A binder at this site on a cyanobacterial (2Fe-2S) ferredoxin domain-containing protein has two kinds of chemistry to satisfy. An exposed strand edge offers backbone hydrogen bonds amid acidic side chains, while the neighbouring helix presents leucines that are costly to leave in water.

Target sequence: MTSDSEHQILICQNRTCRQQGSAQVLANGLANFKALSISDWTIRGTGCLGHCGSGPMILILPEEICCDRVQPEDISSLIQLVLLAKNKL

Starting nanobody: QVQLQESGGGSVQAGGSLRLSCVASGSTSSIESTDWYRQAPGKQRELVAGILKGGVLMYGDFVKGRFTISRDNAKNTVYLQMDSLKPEDTAVYYCAAIARTEYGELEQYWGHGTQVTVSS

Backbone model:
Amino acid sequence: MTSDSEHQILICQNRTCRQQGSAQVLANGLANFKALSISDWTIRGTGCLGHCGSGPMILILPEEICCDRVQPEDISSLIQLVLLAKNKL
Amino acid sequence: QVQLQESGGGSVQAGGSLRLSCVASGSTSSIESTDWYRQAPGKQRELVAGILKGGVLMYGDFVKGRFTISRDNAKNTVYLQMDSLKPEDTAVYYCAAIARTEYGELEQYWGHGTQVTVSS
């Protein structure tokens, strides 16, 4: 039996974050993951992450990294940097 | 290539504040993110805060609003304002940057670290 921690990018879809563009952030992230064929990460919408005033909010697990003010154009660079950090550490 | 120099560490009582600075030099236009990590004795290095070129802010969950990262592009300097410090924040704090090479690959660069000590 093998147990790996599942890596997740959670994108807040609470009303405040959606008003700031998080729906498009999620859409772009999903498209990016599909294009890269990433299998050991998941990206999904979630409820409030506690910082909606500084949205769009993202939480990266298992590292518990909170990302604020993530715009739709930022998600591909964020994904590349997160993948680099995992591979280096 | 990028060089990073930290400053602003020191000793402070619990509840106090410190402001760390990280000055970047060299190929600073190639920087994609500048980040603060910390490492306490016997513990793994962990992300405290980061700021991406486009303005995205990252914080470790343990920060809980106590620290603020900011950037002054004119000075090539990233700051970490640390408020409401706790003894658990005692660590060596490192500045790190991820920058793009001329071939488009990402490389990570590190400063030498600055000690932060928080007394009860």

Residues are numbered sequentially along each chain, not by an antibody scheme. All structures, and every verdict on whether binding rises, falls or holds, come from computation rather than experiment. Each variant mutates the nanobody and is compared with the working design, the best so far.

## p.Glu32Pro

Glu32, in CDR1, only grazes target Leu81. Replacing it with proline is predicted to impair binding. No reliable bound arrangement emerges, and so marginal a contact hardly explains why; proline may distort the loop backbone.

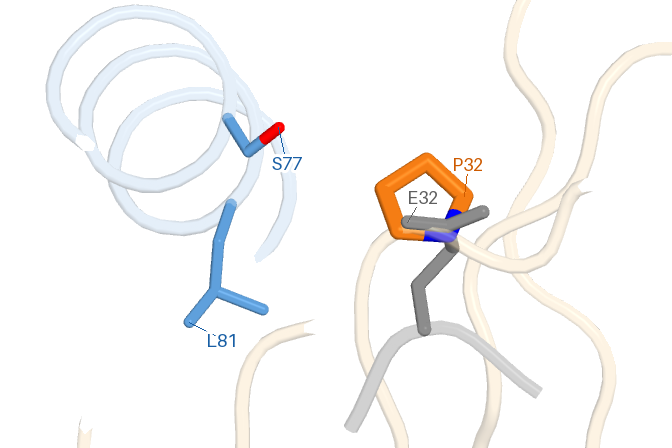
The p.Glu32Pro site near target Ser77 and Leu81, with the old side chain gray, the new one orange and target residues blue. Only one of the repeated predictions is pictured each time, with dashes for its possible hydrogen bonds; the discussion ignores those that don't recur across predictions.

## p.Glu107Ser

This mutation shortens and neutralizes CDR3 Glu107, which has no persistent target contact. Predicted binding is essentially unchanged. Serine just brushes target Leu84, suggesting that the charge here matters little.

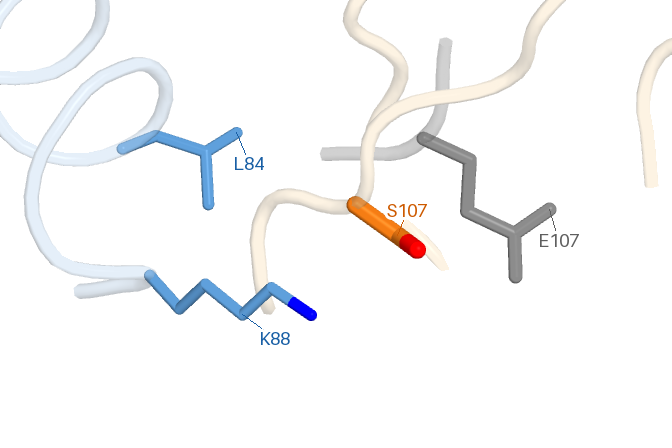
The p.Glu107Ser site with target Leu84 and Lys88.

## p.Tyr59Asp

CDR2 Tyr59 forms a main-chain hydrogen bond with the backbone of target Cys66. Aspartate in its place is predicted to impair binding, and the complex cannot be modelled with confidence. A carboxylate near target Asp68 may be repelled.

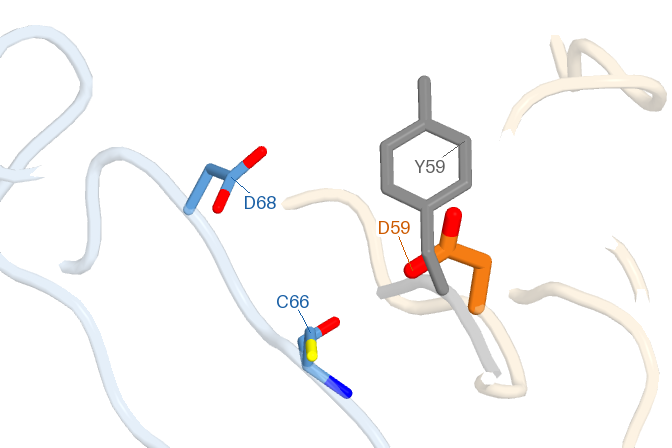
The p.Tyr59Asp site with target Cys66 and Asp68.

## p.Val56Asn

CDR2 Val56 rests against target Val70 and Asp74. The change to asparagine is predicted to improve binding, and this variant becomes the working design. Asn56 hydrogen-bonds to the backbone of target Asp68 and Arg69, and nanobody Leu57 gains a further hydrogen bond to Asp68. A short amide probably suits this loop because it can pair with backbone groups that valine can only cover.

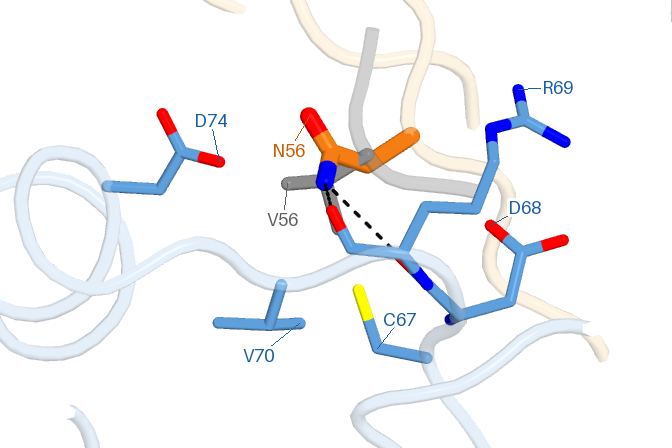
The p.Val56Asn site with target Cys67, Asp68, Arg69, Val70 and Asp74.

## p.Tyr59Ile

Here isoleucine replaces Tyr59, the backbone partner of target Cys66. The mutation is predicted to preserve binding, and tyrosine stays. Ile59 makes the same main-chain bond, so the tyrosine ring apparently adds little.

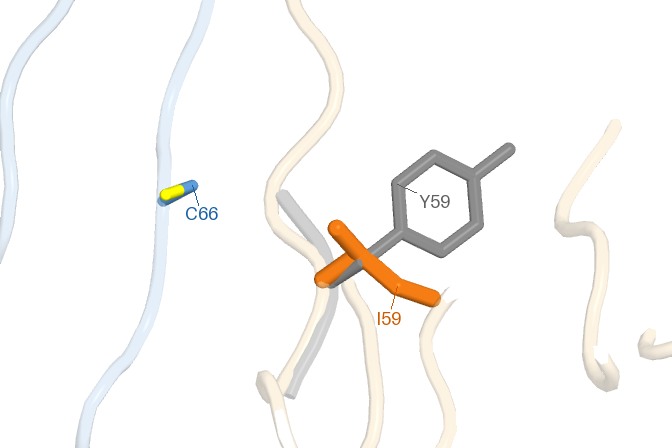
The p.Tyr59Ile site with target Cys66.

## p.Asn56Lys

Asn56, bonded to the backbone of target Asp68 and Arg69, becomes lysine. This is predicted to impair binding severely, leaving no credible docked structure. Despite the nearby aspartates, a long cation probably cannot reproduce the amide's close-range bonds, and Arg69 may repel it.

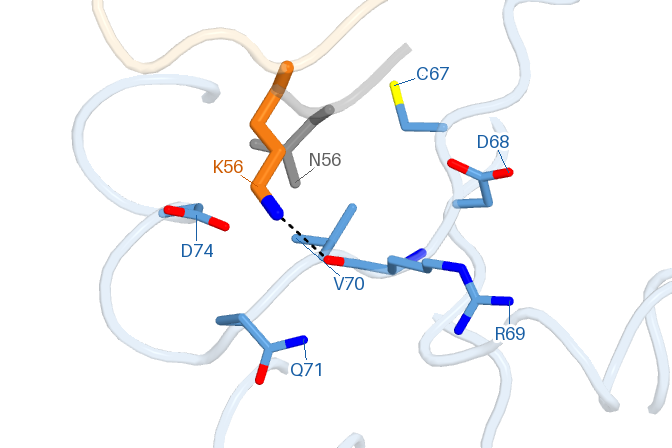
The p.Asn56Lys site with the target stretch from Cys67 to Gln71, and Asp74.

## p.Met58Leu

CDR2 Met58 lies against target Ile65 and Cys67. Although similarly hydrophobic, leucine is predicted to impair binding. The variant has no dependable bound model, but a branched side chain may fit poorly where flexible methionine can adapt.

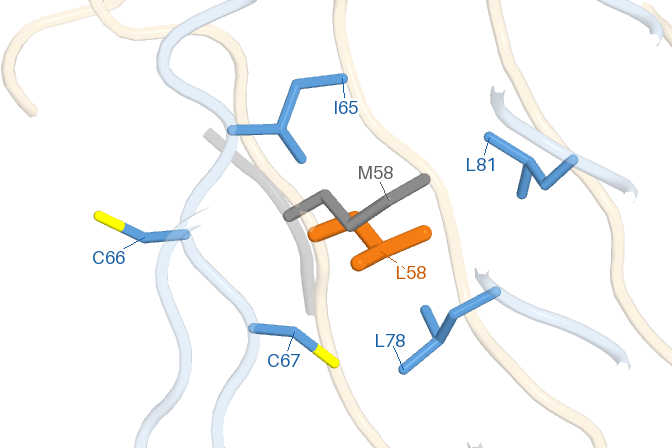
The p.Met58Leu site with target Ile65, Cys66, Cys67, Leu78 and Leu81.

## p.Glu107Asp

In the working design, Glu107 makes a glancing contact with target Leu84. Shortening it to aspartate has no appreciable effect on predicted binding. The contact remains faint, consistent with a peripheral position, and glutamate is retained.

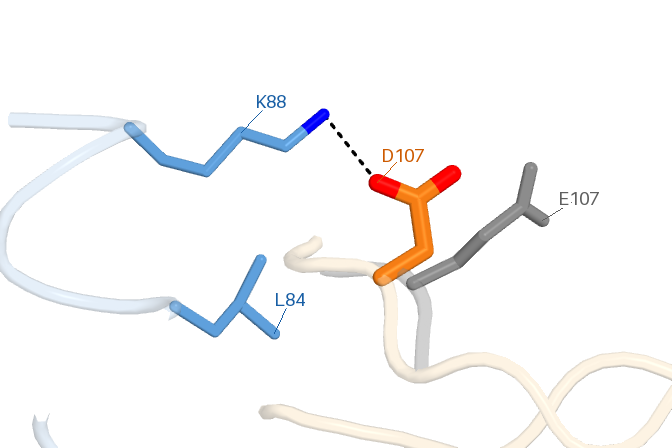
The p.Glu107Asp site with target Leu84 and Lys88.

## p.Tyr59Trp

Tyr59, still engaging the target only through its backbone bond to Cys66, becomes tryptophan. The mutation is predicted to improve binding greatly and joins Asn56 in the working design.

Trp59 keeps the bond and also lies across target His51, Met57, Cys66 and Asp68. The larger indole probably covers a surface that tyrosine and isoleucine leave unused. This seems to outweigh small losses: nanobody Asn56 trades its hydrogen bond to target Arg69 for simple packing, and nanobody Met58 leaves target Ile65.

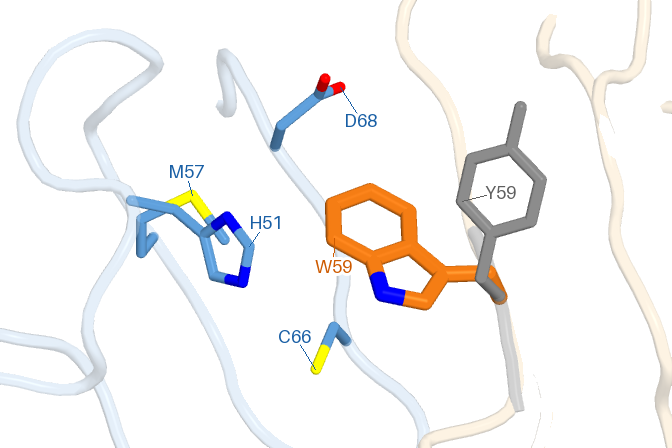
The p.Tyr59Trp site with target His51, Met57, Cys66 and Asp68.

## p.Leu57Trp

CDR2 Leu57 holds target Asp68 through backbone hydrogen bonds. Tryptophan here is predicted to impair binding. The bonds persist, and nanobody Asn56 and Trp59 gain contacts with target Asp68 and Cys67, respectively, but nanobody Leu52 loses target Leu81. The indole finds no partner of its own and may nudge CDR2 off the helix.

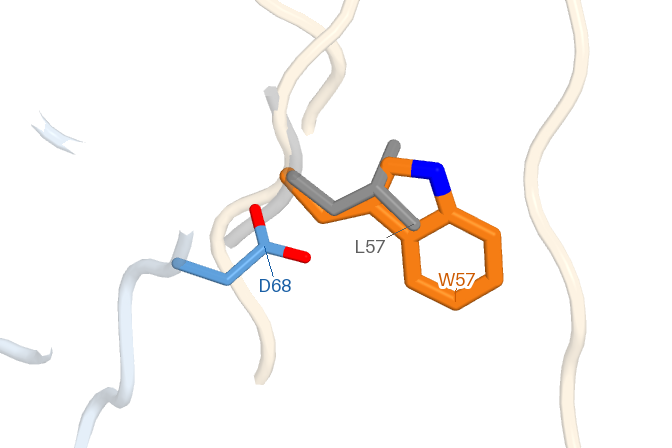
The p.Leu57Trp site with target Asp68.

## p.Thr28Val

CDR1 Thr28 makes no lasting contact with the target. With valine there, predicted binding stays level, so the mutation is not adopted. Val28 is also clear of the interface, and a new contact between framework Tyr37 and target Leu89 brings no evident benefit.

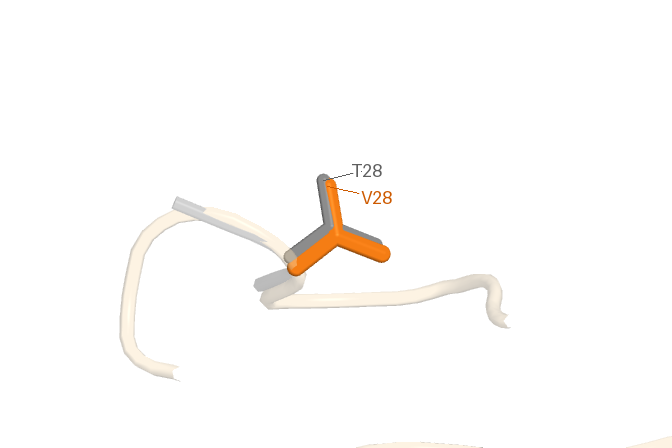
The p.Thr28Val site, with no target residue close enough to draw.

## p.Gln108Phe

CDR3 Gln108 leans on target Lys88. Phenylalanine is predicted to improve binding and is carried forward with Asn56 and Trp59. Its ring contacts target Leu84 and Ala85 as well as Lys88, while framework Tyr37 and Trp110 meet target Leu89. The likely benefit is burial of the helix's nonpolar end, for which a polar amide is less suited.

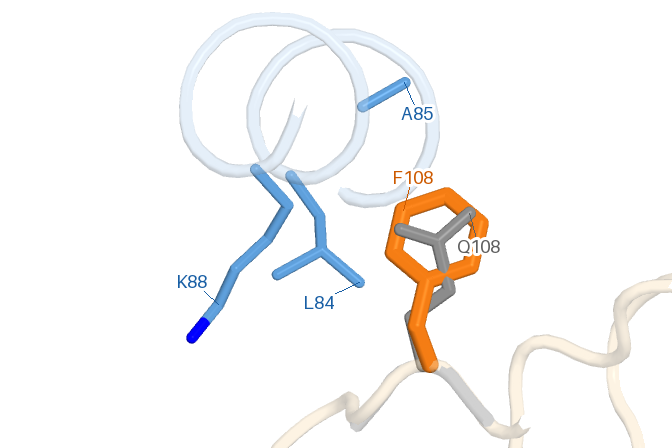
The p.Gln108Phe site with target Leu84, Ala85 and Lys88.

## p.Leu106Phe

CDR3 Leu106, which sits against target Gln80 and Leu81, becomes phenylalanine. The variant is predicted to impair binding. The ring additionally reaches target Leu84, but nanobody Arg100 loses its hydrogen bond to Gln80 and nanobody Leu52 again parts from Leu81. The extra bulk appears to displace useful neighbours.

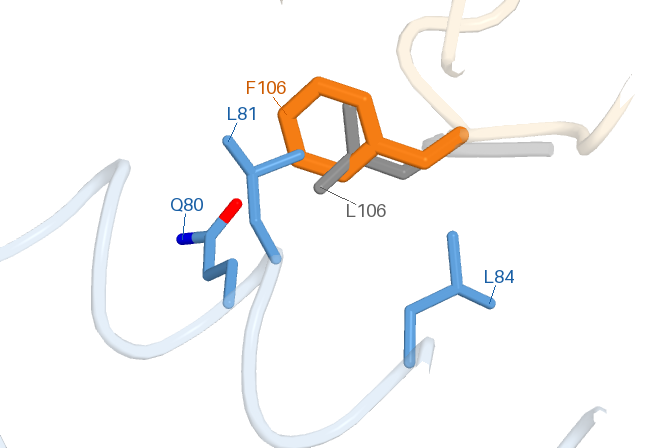
The p.Leu106Phe site with target Gln80, Leu81 and Leu84.

## p.Leu57Val

Valine replaces Leu57, whose backbone bonds to target Asp68. Binding is predicted to hold steady, and leucine remains. The bonds survive, while nanobody Asn56 and Met58 pick up contacts with target Asp68 and Ile65, respectively. This position seems to work through its main chain, tolerating either modest aliphatic residue.

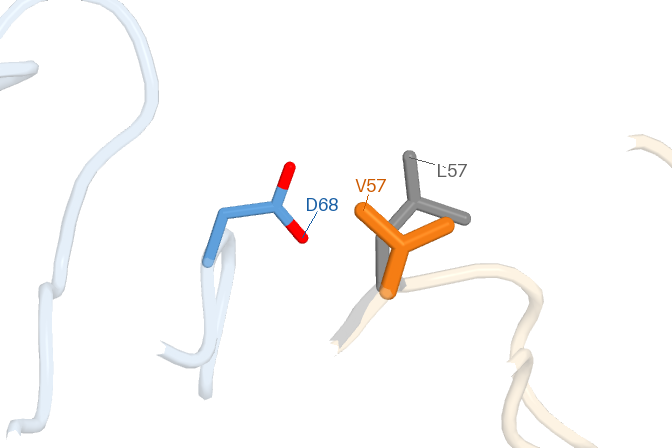
The p.Leu57Val site with target Asp68.

## p.Trp59Tyr

This mutation restores tyrosine in place of Trp59, which covers target His51, Met57, Cys66 and Asp68. The reversion is predicted to impair binding. Tyr59 keeps only the backbone bond to Cys66, and nanobody Leu52 loses target Leu81. Nanobody Asn56 now hydrogen-bonds to target Arg69 and Asp74, and nanobody Met58 regains target Ile65, but these apparently cannot make up for the indole's packing.

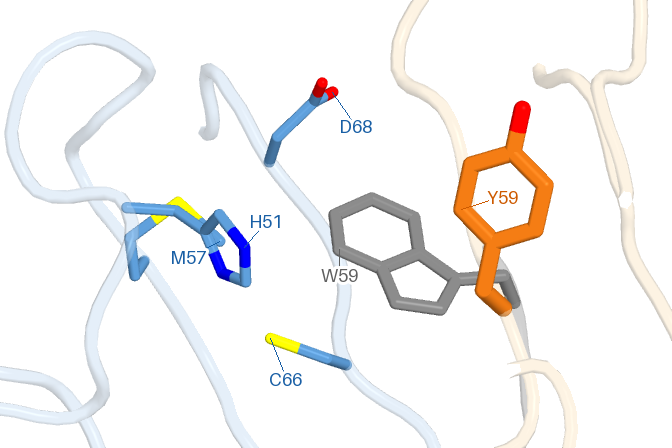
The p.Trp59Tyr site with target His51, Met57, Cys66 and Asp68.

## p.Leu52Phe

CDR2 Leu52 nestles against target Leu81. Enlarging it to phenylalanine is predicted to impair binding. Phe52 keeps that contact and nanobody Met58 recovers target Ile65, so the contacts leave the decline unexplained.

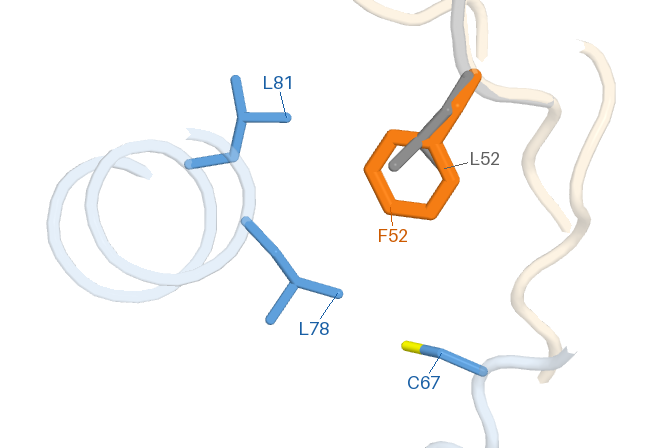
The p.Leu52Phe site with target Cys67, Leu78 and Leu81.

## The resulting design and the target's preferences

The best design combines p.Val56Asn, p.Tyr59Trp and p.Gln108Phe. Its interface is modelled with confidence, and its predicted binding is far better than that of the starting nanobody.

Final sequence: QVQLQESGGGSVQAGGSLRLSCVASGSTSSIESTDWYRQAPGKQRELVAGILKGGNLMWGDFVKGRFTISRDNAKNTVYLQMDSLKPEDTAVYYCAAIARTEYGELEFYWGHGTQVTVSS

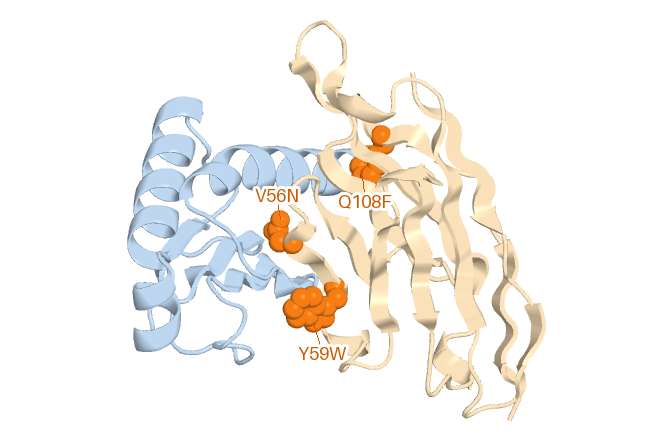
The whole final complex, with the target pale blue, the nanobody pale orange and side chains that differ from the start as orange spheres.

Along the target's strand edge, the predictions favor backbone pairing of nanobody residues 57, 59 and 61 with target Asp68, Cys66 and Glu64. On that scaffold they favor a short amide at 56, a modest aliphatic residue at 57, methionine at 58 and, above all, tryptophan at 59, reaching target His51 and Met57.

On the helix, they favor keeping nanobody Leu52 and Leu106 against target Leu81 and adding phenylalanine at 108 over target Leu84, Ala85 and Lys88. Nanobody Ile98 adds nonpolar contact and Arg100 bonds to target Gln80, though neither is varied. Nanobody positions 28 and 107 are indifferent to the substitutions tried.

The predictions disfavor proline at nanobody position 32, lysine at 56, leucine at 58, aspartate at 59 and large rings at 52, 57 and 106. Aromatic bulk appears to help only where it covers unused target surface without displacing the neighbours that hold the helix.